The target is an Hpt domain-containing protein from Oxalobacteraceae.

Target sequence: MNTMIYTHCKPALLLDTVGGDREVFLELAEIFVRESTECLAHLTSAAQAGNIVQMGYQSHSLKGTVGPLGANTLTAMLFAIEEECSRKECVCDKQRLARILTELQQVNREMQHYIAHL

Starting nanobody, numbered sequentially along the chain: QVQLVESGGALVQPGGSLRLSCAASGFDLVLYPVRWYRQAPGKEREWVAGMEPITGDTSYEDSVKGRFTISRDDARNTVYLQMNSLKPEDTAVYYCNVDVDGSYWGQGTQVTVSS

Co-folded model of the target and the binder:
Amino acid sequence: MNTMIYTHCKPALLLDTVGGDREVFLELAEIFVRESTECLAHLTSAAQAGNIVQMGYQSHSLKGTVGPLGANTLTAMLFAIEEECSRKECVCDKQRLARILTELQQVNREMQHYIAHL
Amino acid sequence: QVQLVESGGALVQPGGSLRLSCAASGFDLVLYPVRWYRQAPGKEREWVAGMEPITGDTSYEDSVKGRFTISRDDARNTVYLQMNSLKPEDTAVYYCNVDVDGSYWGQGTQVTVSS
């Protein structure tokens, strides 16, 4: 029985998306974890380069990647960056990126826990 | 595949300098805490220096503060340890370490400080 309380994401949403197919769920979950990590690395590079266009693109892309997992806190953080970039006022300093990394790590931890108890 | 490869170890005289490199592959180094450790003959492995992910905030063991500097080149996916004012006590095998989906270590590089 799974007694974990999921607060950073809702893995059951992804399982529902694939009709309860556990094998497909596991494949998609692995892809989402890898894709999200890559997007964050690209967002970090864009921020270091001061490239507001790429910052907006990568924030939008990462938001789309983690949205299916029900990662509402992370989605809100990324939406804020995306909106700021659309106004050409984006200041995504290293402290803000570090908080996003921390939140993504919690999402990934909860996903791994769900997978282990599936 | 996650790999870490250290290089740059050598024999140097006291007061000398060396720069160690740790080239990473299979993951983006900027997203993980990275650490240098060292192990002298007959001693346990000890932490030397660390760098926080993204921010690059550094920390050092007291005996190396002001002499050693950790740095990261994100484009080369490489972390460095600049070692100045080397002492015989710094003689050790130096390792870099990262935790990705498990704990990963390089093979180590030998630093010997002797006249």

All structures and binding changes here came from a computational model judging predicted interfaces, and none were measured.

The first variant was V100G, which removed a side chain from the nanobody's CDR3. The starting design, serving as the reference, could not be placed on the target with confidence, so V100 had no known partners. According to the prediction, V100G bound worse than the reference. Its placement was just as uncertain, leaving no contacts to explain the drop.

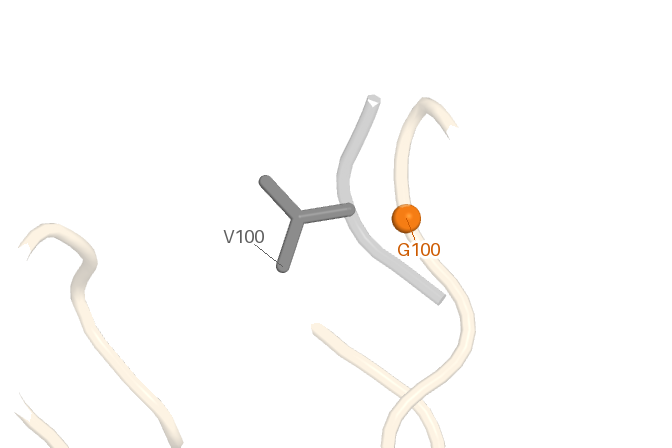
V100G in close-up, with the old side chain gray and the new one orange; target residues, blue in these views, are too distant to appear here. In every panel, a dashed line is a polar contact in that particular model; some don't hold up in repeat predictions, and the text doesn't count them.

V30L lengthened a hydrophobic side chain in CDR1, where the valine had no established contacts. Modelled in complex with the target, this variant seemed a weaker binder. The extra carbon did not produce a dependable binding position.

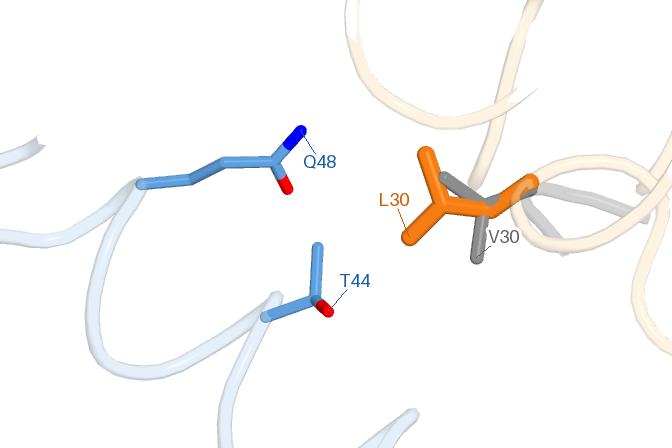
V30L shown with target residues T44 and Q48.

Next door, L31R exchanged a leucine with no assignable partners for a long, positively charged arginine. Predicted binding fell below that of the reference. Arginine can form salt bridges, but no reliable complex emerged in which to look for one.

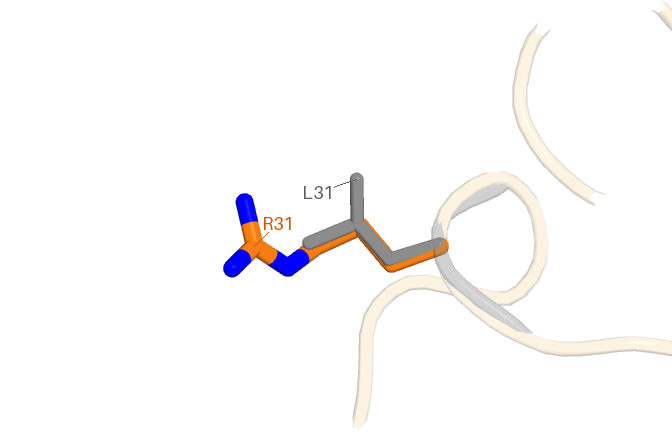
L31R, with the old binder laid onto the new pose and no target residue near enough to draw.

V30T kept the branched shape of the nanobody's V30, whose surroundings were unknown, but replaced a methyl group with a hydroxyl. With this mutation, computed binding went down, and the model again failed to settle on a position. Neither a larger nor a more polar residue had helped here.

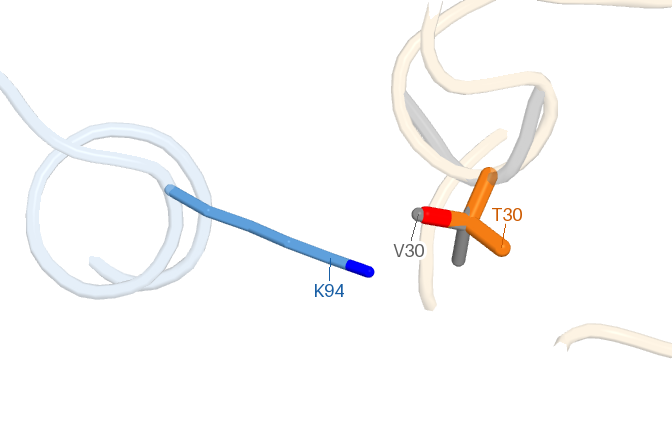
V30T near target K94, with the old binder laid onto the new pose.

D28L+L31M+Y32G changed three CDR1 residues, none with known contacts, removing a charge, introducing a flexible methionine and deleting an aromatic ring. Under these mutations, the modelled interface became weaker. The docking stayed ambiguous, and the loss could not be assigned to any one change.

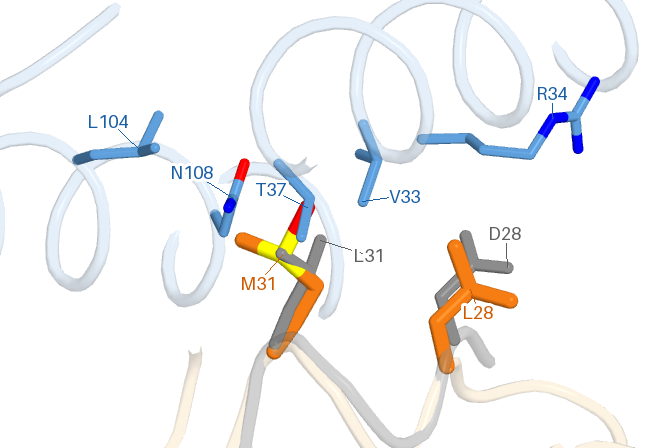
D28L and L31M from D28L+L31M+Y32G, with target V33, R34, T37, L104 and N108 and the old binder laid onto the new pose.

Y32L altered just one of those positions, trading the tyrosine, still without defined partners, for a smaller aliphatic side chain. The predicted binding outlook was negative. No trustworthy structure showed why, and the starting design remained the reference.

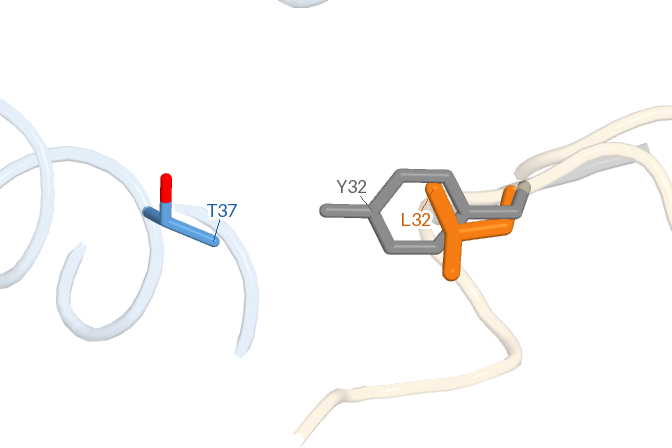
Y32L beside target T37.

L31V+T55L+V100G touched all three loops, shortening a side chain in CDR1, making CDR2 more hydrophobic and putting glycine in CDR3. None of the old residues had established contacts. The prediction had this variant binding better than the reference, which it replaced.

The nanobody now had a credible position on the target's helices. Its V31 rested against target T37, L40 and A41, while L55 lay against target K94, Q95 and A98. G100 made no consistent contact. The two aliphatic side chains plausibly supplied anchors, since even lysine and glutamine offer carbon stems to lean on. Still, no mutation could take the credit alone, and V100G by itself had been unfavorable.

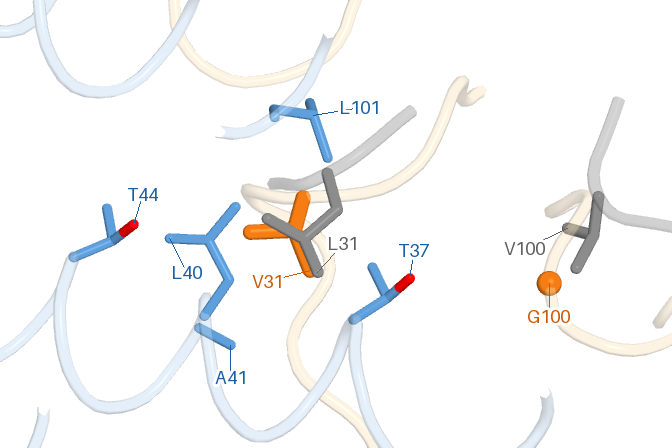
L31V and V100G from L31V+T55L+V100G, with target T37, L40, A41, T44 and L101.

L55Q put a polar amide in place of the CDR2 leucine that touched target K94, Q95 and A98. In the model, it looked like a much weaker binder, and the well-defined complex was lost. Glutamine might seem a natural partner for lysine and glutamine, but the result suggested that this spot depended on nonpolar contact.

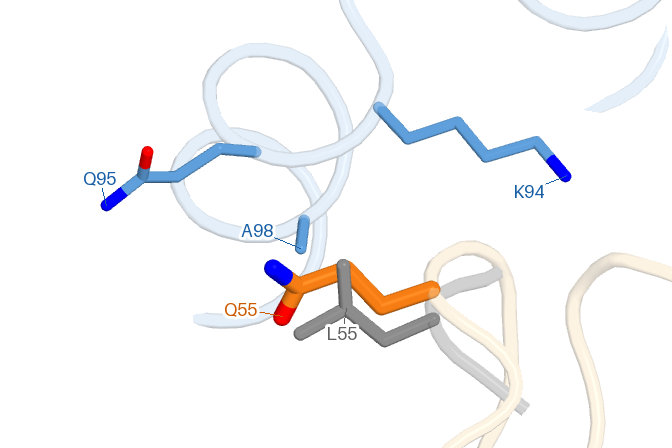
L55Q with target K94, Q95 and A98.

Then came D28N+V31P+L55I. In the reference, the nanobody's D28 touched target A41 and made a backbone hydrogen bond with target E38, although their negative charges sat close together. V31 met target T37, L40 and A41, and L55 met target K94, Q95 and A98. Computed binding after these mutations was far worse, with no reliable placement left. Proline may have distorted CDR1, or isoleucine's earlier branch may have fitted poorly, outweighing any relief from removing the charge. The variant could not separate these possibilities.

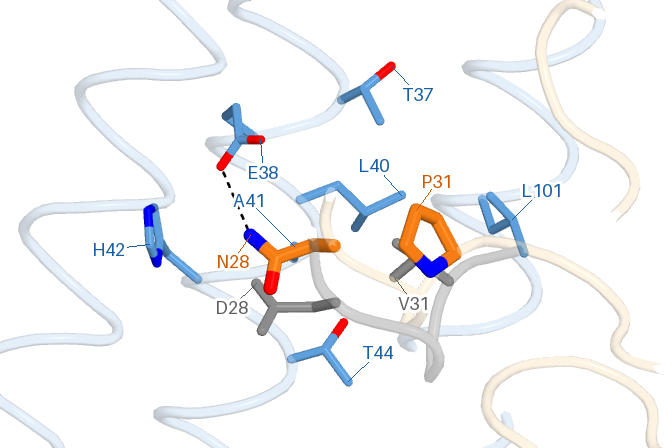
D28N and V31P from D28N+V31P+L55I, with target T37, E38, L40, A41, H42, T44 and L101.

D101F replaced a CDR3 aspartate that lay against target R34 with phenylalanine. Predicted binding rose sharply, and this variant became the reference.

The new ring reached target V33, T37, L101, L104, Q105 and N108, bridging both helical stretches of the site. It probably succeeded by covering hydrophobic surface that an aspartate was ill suited to bury. CDR1's contacts shifted too: the nanobody's D28 no longer crowded the like charge of target E38, V30 left target T44, and Y32 lost its hydrogen bond to target E38.

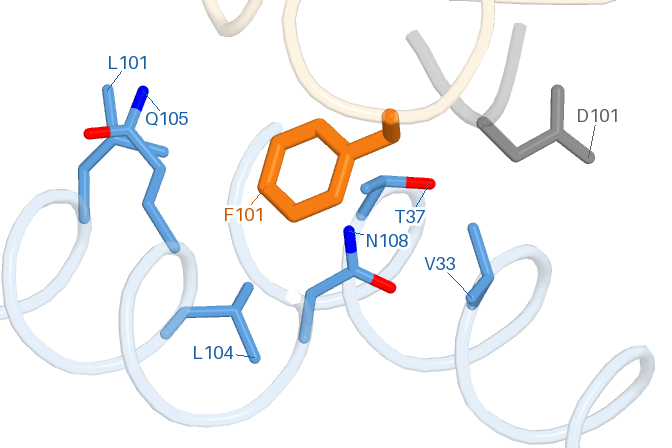
D101F with target V33, T37, L101, L104, Q105 and N108, the old binder laid onto the new pose.

G102N added a side chain to the adjacent CDR3 glycine, which had no lasting contact with the target. Under this mutation, the predicted interface became much weaker. The asparagine only grazed target E30, while the nanobody's F101 lost target T37 and L101, and its V30 lost target A41. Glycine probably allowed a backbone shape or close approach that seated the neighboring ring, so it could matter without touching the target itself.

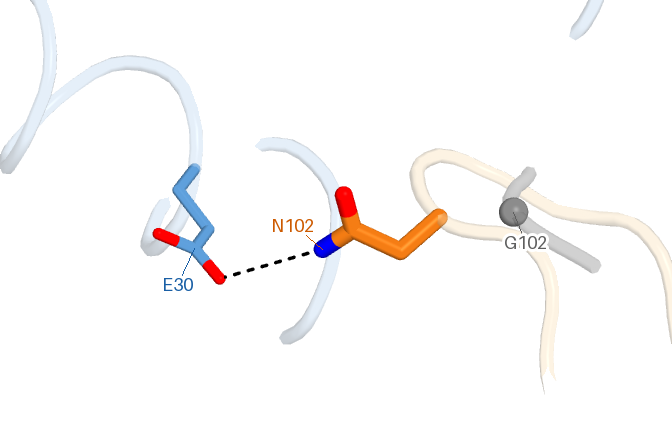
G102N near target E30.

D28Y introduced a large aromatic residue in CDR1, where the aspartate now touched only target A41. The computed outlook for binding was positive, and the mutation was carried forward. Tyrosine kept the contact with A41 and extended across target E38 and H42. Broader coverage of the helix, with no negative charge beside E38, was a likely reason for the gain.

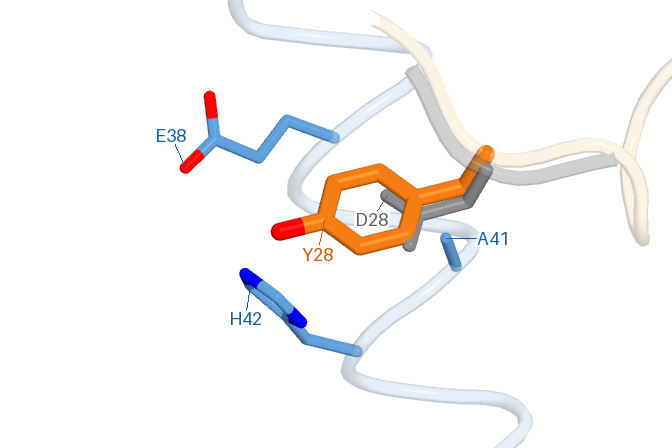
D28Y with target E38, A41 and H42.

Y28T swapped that tyrosine, spread over target E38, A41 and H42, for a small polar residue. According to the model, it bound far worse than the reference. Threonine still touched A41 and hydrogen-bonded to E38, through both backbone and side chain. However, the H42 contact disappeared, the nanobody's V30 lost target A41, and its F101 lost target L101 and L104. Exposed hydrogen bonds compete with water, and these apparently could not make up for the lost packing.

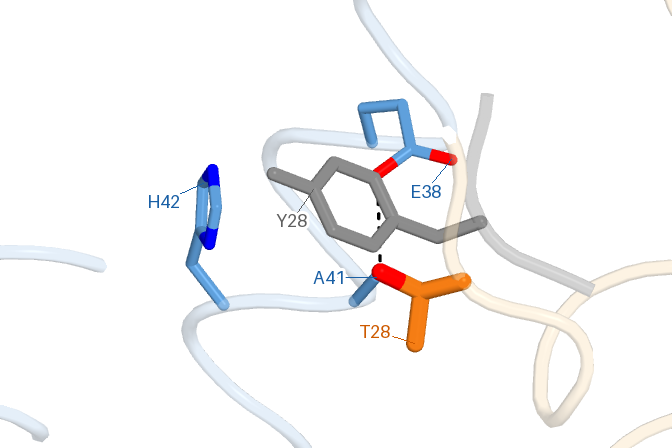
Y28T with target E38, A41 and H42.

V31N placed an amide where the CDR1 valine nestled against target T37, L40 and A41. Modelled with the target, the variant appeared to be a far weaker binder and could no longer be positioned reliably. Asparagine is close to valine in size, so the likely problem was burying a polar group against a largely nonpolar patch.

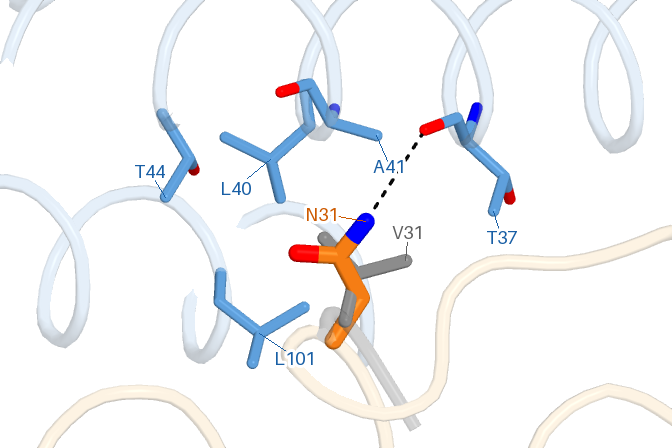
V31N with target T37, L40, A41, T44 and L101.

I54K brought a positive charge to a CDR2 isoleucine that contacted target K94, L97, A98 and L101. Predicted binding ended up far below that of the reference, and the docking became uncertain. A lysine here would probably have had to shed water among hydrophobic residues, with possible repulsion from target K94 as well.

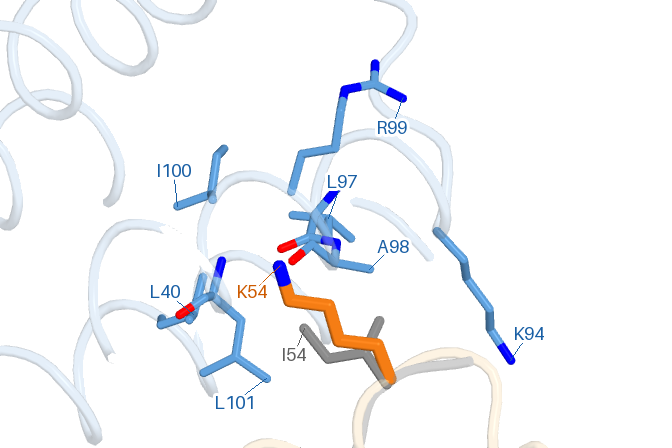
I54K laid onto the earlier design's pose, with target residues including L40, K94, L97, A98 and L101.

Y32E replaced a CDR1 tyrosine that leaned on target T37 with a negatively charged glutamate. Computed binding went up, making this the new reference. The glutamate had no persistent target contact, but the nanobody's I54 gained one with target L40. Removing the ring may have let CDR2 settle closer, though the contacts did not fully explain the gain. Y32L had been unfavorable in the starting design, so the benefit may have depended on glutamate itself or on the mutations accumulated since.

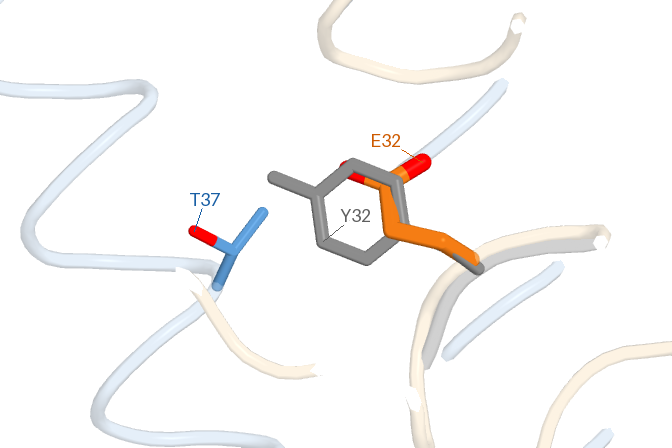
Y32E beside target T37.

P53S exchanged the rigid CDR2 proline, which rested on target L101, for a small, flexible serine. The modelled interface became weaker. Serine merely brushed target L101 and Q105, and the nanobody's I54 lost its contact with target L40. Proline probably contributed both a nonpolar surface and a backbone shape that aimed its neighbor at the target.

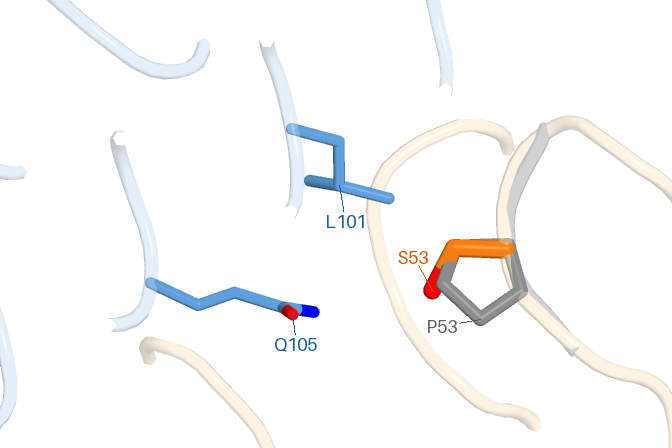
P53S with target L101 and Q105.

The best design overall was therefore the Y32E variant, carrying D28Y+L31V+Y32E+T55L+V100G+D101F. It was predicted to bind far better than the starting nanobody, with a confidently modelled interface.

Final sequence: QVQLVESGGALVQPGGSLRLSCAASGFYLVVEPVRWYRQAPGKEREWVAGMEPILGDTSYEDSVKGRFTISRDDARNTVYLQMNSLKPEDTAVYYCNVDGFGSYWGQGTQVTVSS

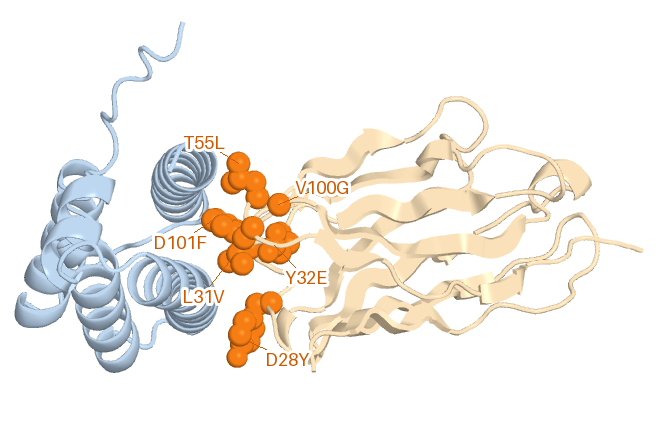
The whole final complex, with the target pale blue, the nanobody pale orange and side chains that differ from the start shown as orange spheres.

Taken together, the predictions favored a binder that covered this target's helices with hydrophobic and aromatic side chains from all three loops. In CDR1, that meant a broad ring at position 28 over target E38, A41 and H42, and a compact nonpolar residue at 31 against target T37, L40 and A41, with V30 also touching that alanine. In CDR2, they favored proline at 53 against target L101, isoleucine at 54 among target L40, L97, A98 and L101, and leucine at 55 along target K94, Q95 and A98. In CDR3, they favored phenylalanine at 101, spanning target T37, L101, L104, Q105 and N108, with glycine kept beside it at 102.

The changes to avoid, by these predictions, were polar or charged residues at binder positions 31, 53, 54 and 55, small polar ones at 28, and the original aspartate at 101. Glutamate was favored over tyrosine at 32, where it made no steady contact. At the positions carrying the interface, the model preferred well-fitted packing, even when the alternative offered extra hydrogen bonds.